# Shaping a minibinder against a bacterial AMMECR1 domain

The target is a bacterial AMMECR1 domain-containing protein. Its site centers on a loop with exposed proline and phenylalanine rings, flanked by charged residues.

Target sequence: MIEAEDQRRLLALARRALEARGRRHPPPEPARGGALDTPSNAFVTIHNQGELRGCLGRLDTEAPLGDTIAQLAASVSDSDPRFFPVSLRELARIDIEISVLTPEREIQSIEEIELGRHGVIVERGVSKGLLLPQVATEQRWDRHAFVSHACLKAWLPHDAWRHGARLFVFEAQVFGEIAFAGKTTPAASS

Starting binder, 85 residues: MSIAEILKEVFKIFPDEDEEFQKMVTKGMEQLKEYIEDREEDDEEDEEVDEEELKRYLKRFLRFLIKNFPGKAPEKVAELLKELQ

Predicted starting complex, target first:
Amino acid sequence: MIEAEDQRRLLALARRALEARGRRHPPPEPARGGALDTPSNAFVTIHNQGELRGCLGRLDTEAPLGDTIAQLAASVSDSDPRFFPVSLRELARIDIEISVLTPEREIQSIEEIELGRHGVIVERGVSKGLLLPQVATEQRWDRHAFVSHACLKAWLPHDAWRHGARLFVFEAQVFGEIAFAGKTTPAASS
Amino acid sequence: MSIAEILKEVFKIFPDEDEEFQKMVTKGMEQLKEYIEDREEDDEEDEEVDEEELKRYLKRFLRFLIKNFPGKAPEKVAELLKELQ
């Protein structure tokens, strides 16, 4: 769990990186200490007055979280192919949201999955699929459906979890510039 | 063909065939318009560099449309993509 002070530091860093990119200024100095030094899977999402404006993520990285967030925040304004670049005037209307994934933990049974709390990863050989915790809640899936769809996302048979696939769970900690608790826009696929 | 002319042609691409396609094109055009307006308020230096940048973003957007909306007038979108080369 990332402590509130490190959450504030990550959000401030992301804002500086986003603003620097939009103004074509040099990127901010790297931020260090606490959770910012630890590699983590992460996503940066921006909204314009409640509407999704961009979302980028980095998975399976060795870079410190601070570096990952700064890079994602700078890139999210102009590297999401669904959208055109965020204009300078638009920056004042942009809100930043960060999602940090906990390290995955291998499980032996889908019964260990807590819907709404856990995201899932299904892995067999080089095939890997990931679904965020909120997906199960939004789709109103039970555990079986949730894992089956993760298999499909990994390009595996829907029942691969019964046939040699490894299962993992993780949690997502979401925090943003607006006290807009509990509501997240779906993470961008990578 | 100028960027403005290409934008007008993109706007004409079959807005009534798919509601999701129409939303994407409309939203993209609004975002691009605002981006251009910001530049017009700045010095002329930005226009020279930004025109090639605008071409790159437009090409990326057109490629995204072709990939994600197959069967939605891909010939016209591909033709516009060639004009940007």

The binder's second and third helices face the target loop from Asp78 to Ser87, while acidic groups on the second helix pair with target Arg89 and Arg93. All structures and binding outcomes here are computational predictions, not measurements.

Each step makes substitutions in the baseline, the best design so far, and is judged against it.

## The central loop

Step 1 is Arg60→Glu in the binder's third helix. The arginine hydrogen-bonds to the backbone of target Asp78 and Phe83 and lies against Ser79 and Pro81. With Glu60 in place, predicted binding is far weaker than for the baseline. No reliable bound arrangement emerges. Glutamate cannot donate hydrogen bonds to backbone carbonyls, and nearby target aspartates probably repel it.

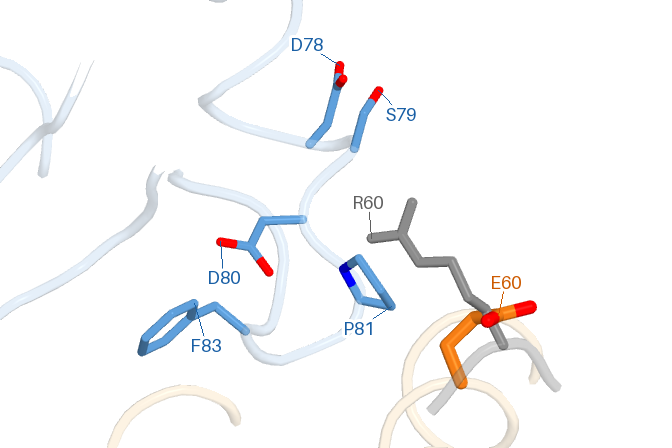
Arg60→Glu beside target Asp78 to Pro81 and Phe83, with the old side chain gray, the new one orange and target residues blue. The close-ups each come from a single predicted structure, whose polar contacts are dashed; only those that persist from model to model count as bonds in the text.

Step 2 is Leu7→Met in the first helix, where leucine has no consistent target contact. The variant's affinity is estimated to be higher than the baseline's, so Met7 is carried forward. Methionine reaches target Phe84, although binder Asp38 loses its hydrogen bond to target Ser87. A longer, flexible chain may fit more readily around the ring.

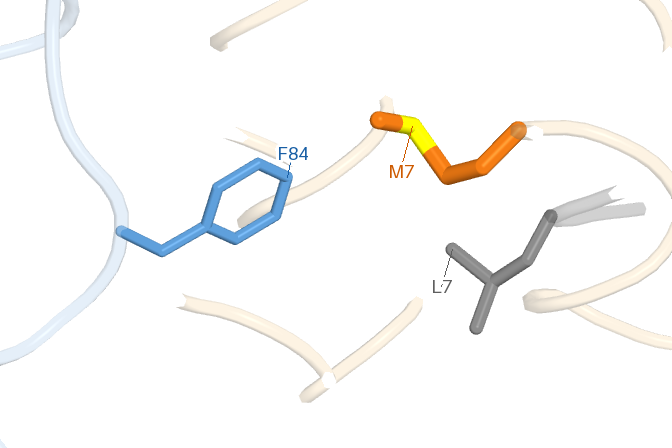
Leu7→Met with target Phe84.

Step 3, Met7→Tyr, replaces that methionine resting against target Phe84. The substitution appears to impair binding in the model, and Met7 stays. Tyrosine makes no lasting target contact, and binder Tyr57 comes away from target Asp78. A rigid, bulky ring may be hard to accommodate here.

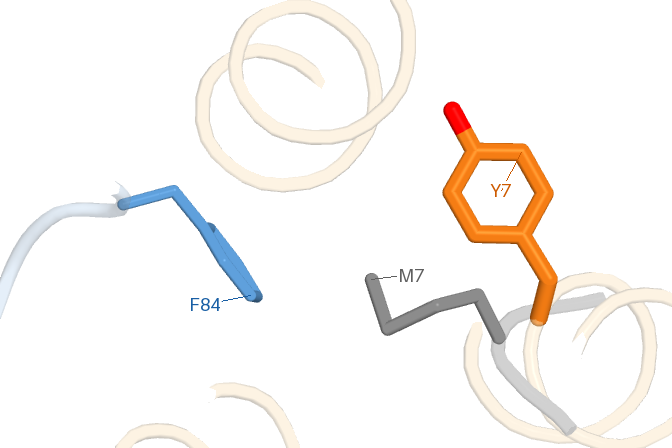
Met7→Tyr with target Phe84.

Step 4 is Arg60→Gln. In this baseline, arginine hydrogen-bonds to the backbone of target Asp78, Asp80 and Phe83 and touches Ser79 and Pro81. With Gln60 in place, predicted binding is weaker, so arginine remains. Glutamine keeps only the Pro81 contact, and binder Gln31 stops packing against target Phe84. Together with step 1, this suggests that arginine's reach and positive charge matter beyond the mere absence of an acid.

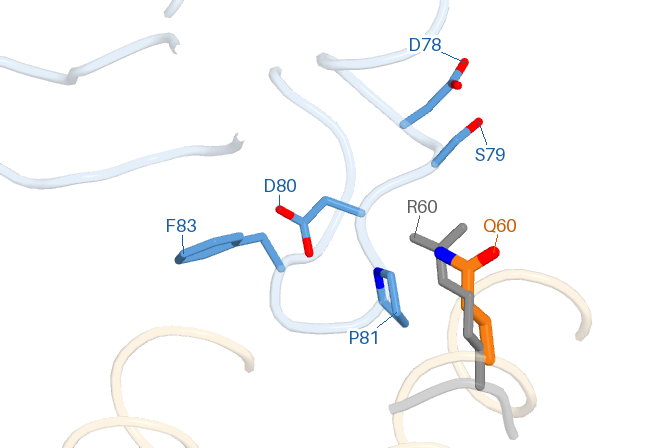
Arg60→Gln beside target Asp78 to Pro81 and Phe83.

## The edges near target Leu88 and Trp155

Step 5 is Pro15→Glu + Asp42→Glu. Binder Pro15 sits in a loop without sustained target contact, while Asp42, on the second helix, grazes target Leu88. Affinity is estimated to be higher than the baseline's, and both substitutions are kept. Neither makes a new contact. Elsewhere, binder Met29 meets target Phe84 as Met7 leaves it, and binder Tyr35 leaves target Ser87. Subtle repacking may be responsible, but neither substitution can be credited alone.

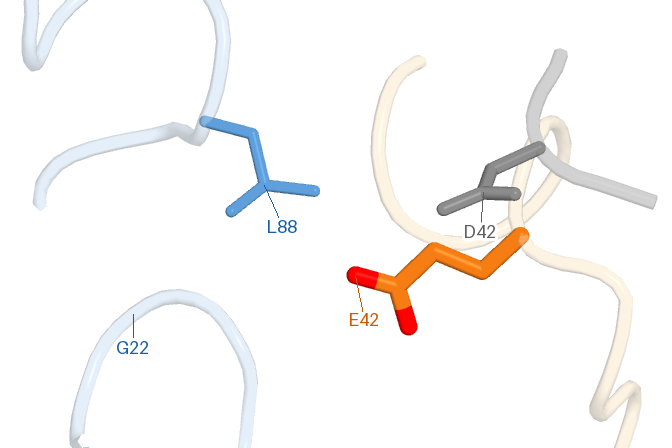
Asp42→Glu with target Gly22 and Leu88.

Step 6 is Lys67→Arg on the third helix, where lysine only brushes target Trp155. The substitution appears to weaken modeled binding and is dropped. Arginine does settle against the tryptophan, but binder Arg60 loses its hydrogen bond to the target Asp80 backbone. An added contact need not improve the interface as a whole.

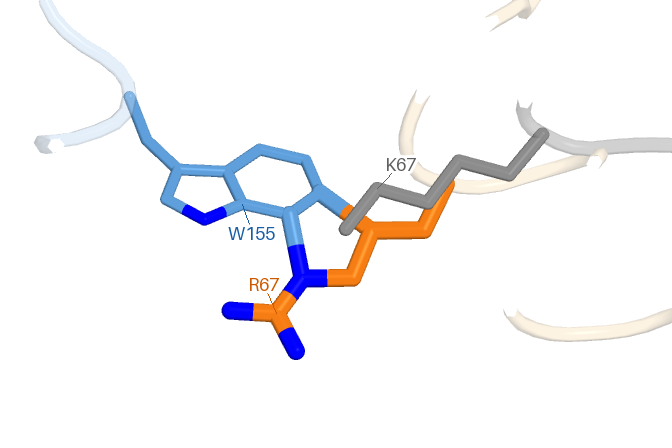
Lys67→Arg with target Trp155.

## The loop backbone beside target Phe84

Step 7 is Phe61→Asn on the third helix, replacing a ring that lies against target Phe84. With Asn61 in place, predicted binding is stronger, and this becomes the baseline. Asparagine still contacts Phe84 and adds a hydrogen bond to the target Pro81 backbone, while binder Arg60 gives up those to Asp80 and Phe83. The small amide probably satisfies a carbonyl that phenylalanine could not.

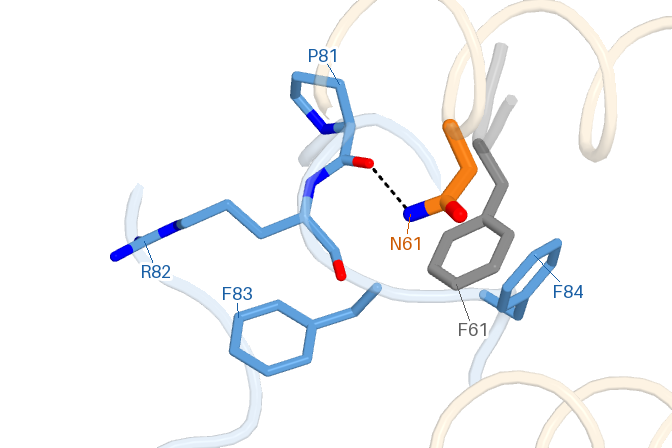
Phe61→Asn beside target Pro81 to Phe84.

Step 8, Asn61→Asp, alters the amide that bonds to target Pro81 and touches Phe84. Affinity is estimated to be far lower than the baseline's, so Asn61 stays. The model finds no convincing complex. Aspartate has nearly the same shape but lacks the donor. Since phenylalanine also lacks one and is tolerated, the larger problem is probably a negative charge enclosed beside a carbonyl and a nonpolar ring.

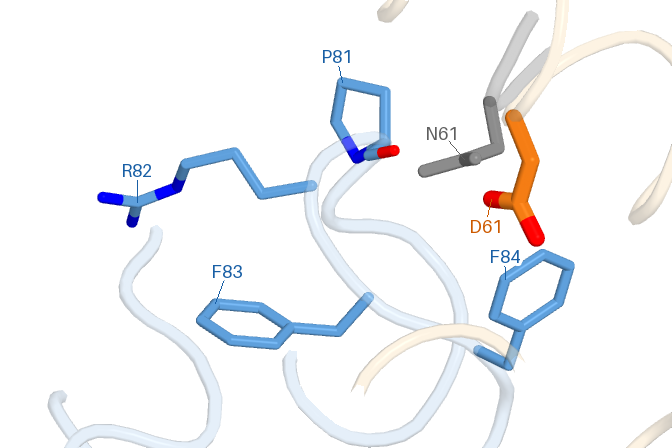
Asn61→Asp, overlaid on the baseline's pose, beside target Pro81 to Phe84.

## The binder's periphery

Step 9 revisits Lys67→Arg, with the lysine now resting against target Trp155. The substitution appears to have essentially no effect on predicted binding, and lysine is retained. This time arginine only skims the ring. Arginine helps in neither background, and closeness to Trp155 does not explain the outcomes.

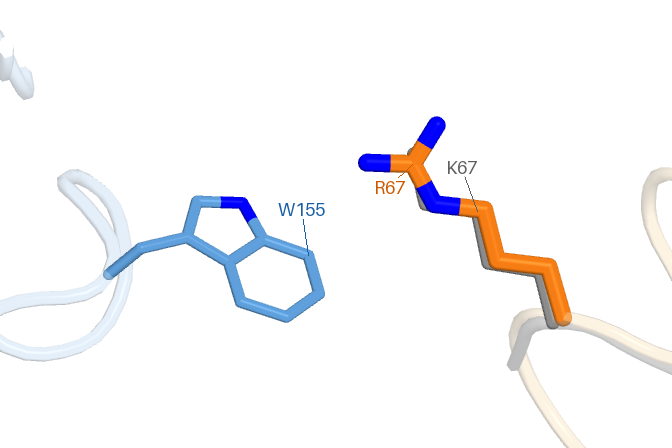
Lys67→Arg with target Trp155.

Step 10 is Lys76→Arg in the fourth helix, at a position without regular target contact. With Arg76 in place, predicted binding is about the same, and the baseline stands. Arginine also stays clear of the target, though binder Tyr35 regains contact with target Ser87. Exchanging positive side chains away from the site plausibly changes little.

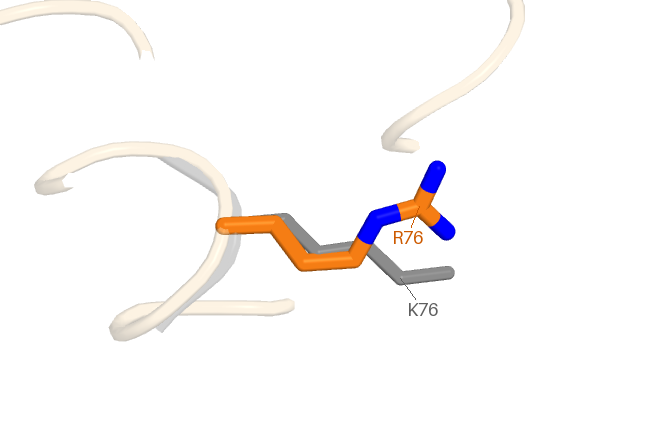
Lys76→Arg, with no target residue near enough to draw.

## The third helix along the loop

Step 11 is Leu58→Ala, shortening a binder side chain that sits against target Phe84. Affinity is estimated to be far lower, and Leu58 stays. Alanine hardly reaches the ring. Binder Met29 also leaves Phe84, although Met7 returns to it, and binder Glu34 loses its packing and salt bridge with target Arg89. Leucine's bulk probably both encloses the ring and supports the neighboring helix.

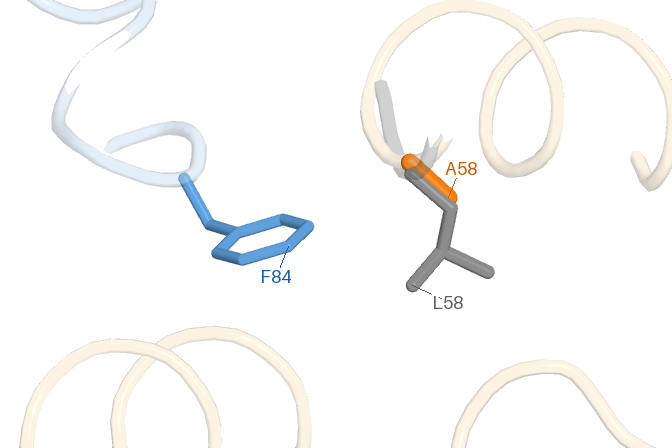
Leu58→Ala with target Phe84.

Step 12 is Lys27→Asn + Tyr57→His. Binder Lys27, on the second helix, forms a salt bridge with target Glu51, while Tyr57 covers target Asp78, Phe84 and Pro85. The pair appears to impair predicted binding severely and is discarded. No dependable pose results. Losing the charge pair, shrinking the aromatic surface, or both could be responsible.

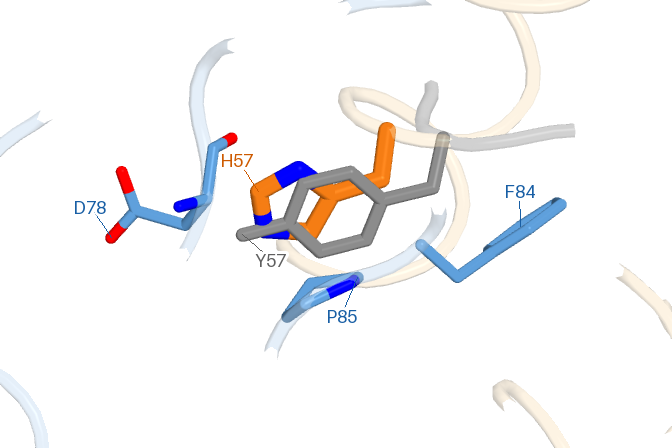
Tyr57→His with target Asp78, Phe84 and Pro85.

Step 13 is Tyr57→His + Lys67→Arg, changing the same tyrosine over target Asp78, Phe84 and Pro85 and the lysine against target Trp155. With both in place, predicted binding is far weaker, and neither is kept. Again the binder's placement is uncertain. Because Lys67→Arg alone changes little in this baseline, histidine is the likely cause. Its smaller, more polar ring may cover this surface poorly.

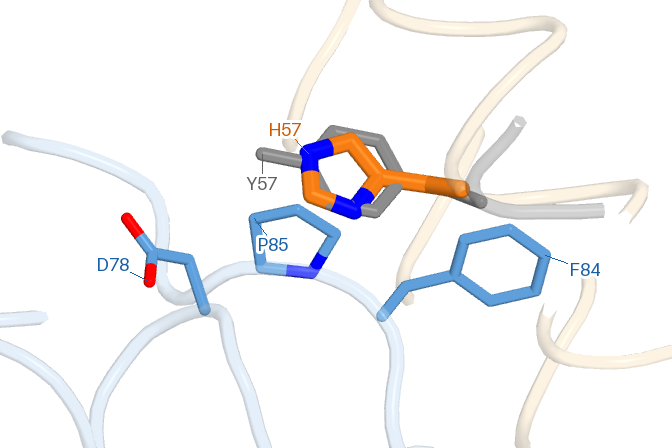
Tyr57→His with target Asp78, Phe84 and Pro85.

Step 14 returns to Arg60→Gln. Arginine now hydrogen-bonds to the target Asp78 backbone and touches Ser79 and Pro81. Affinity is estimated to be far lower than the baseline's, so Arg60 stays. Glutamine preserves the hydrogen bond and the Pro81 contact, losing only Ser79. That small difference hardly explains so large a drop, which suggests that positive charge near the target's aspartates matters.

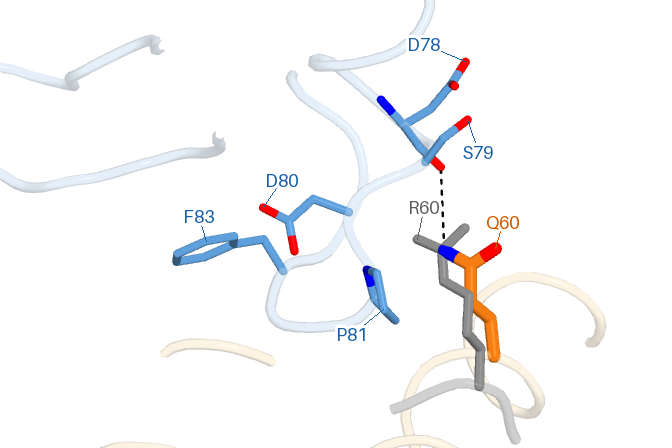
Arg60→Gln beside target Asp78 to Pro81 and Phe83.

## The first and second helices

Step 15 is Lys12→Glu in the first helix, where lysine has no persistent target contact. The substitution appears to leave predicted binding essentially unchanged and is not adopted. Glutamate makes no steady contact either. Charge reversal seems tolerated at this distance from the site.

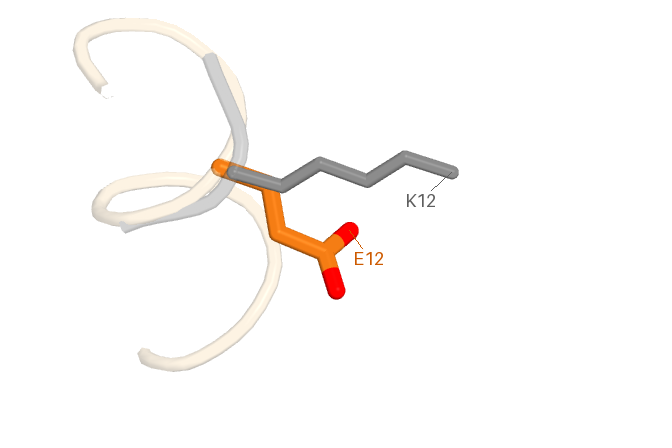
Lys12→Glu, with no target residue near enough to draw.

Step 16 is Gly28→Glu in the second helix, where glycine just grazes target Phe84. With Glu28 in place, predicted binding is far weaker, and glycine remains. No trustworthy complex is obtained. Glycine probably leaves room for the ring, whereas glutamate would crowd it and bring charge into nonpolar surroundings.

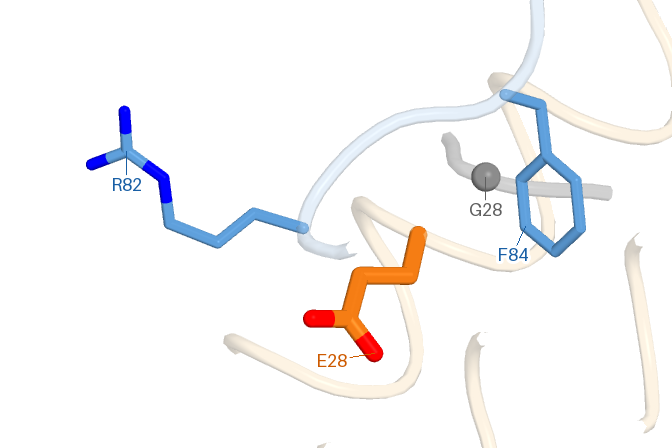
Gly28→Glu with target Arg82 and Phe84.

## The whole interface

The best design is the one from step 7, carrying Leu7→Met + Pro15→Glu + Asp42→Glu + Phe61→Asn. It is predicted to bind far better than the start, with a confidently modeled interface.

Final binder: MSIAEIMKEVFKIFEDEDEEFQKMVTKGMEQLKEYIEDREEEDEEDEEVDEEELKRYLKRNLRFLIKNFPGKAPEKVAELLKELQ

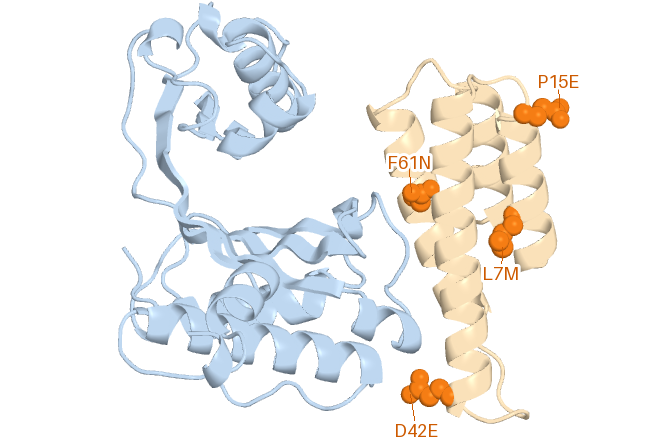
The final complex, with the target pale blue, the binder pale orange and side chains differing from the start as orange spheres.

The predictions favor a close, uncharged enclosure for target Phe84: bulky Leu58 and aromatic Tyr57 on the binder, joined by Met29 and Leu32, with Gly28 apparently leaving room. Methionine is the preferred residue tried at binder position 7, although its own contact with the ring comes and goes.

Along the target's loop backbone, they favor long, positive Arg60 and the small, neutral donor Asn61. Other binder contacts in the final model are not tested individually: Gln31 bonds to the Phe84 backbone, Tyr35 and Phe64 cover the loop's prolines, Glu34, Asp38 and Glu41 pair with target Arg89, and Lys27 pairs with target Glu51.

The predictions disfavor acids at binder positions 28, 60 and 61, glutamine at 60, tyrosine at 7, alanine at 58 and probably histidine at 57. The substitutions tried at peripheral positions 12, 67 and 76 offer no predicted gain.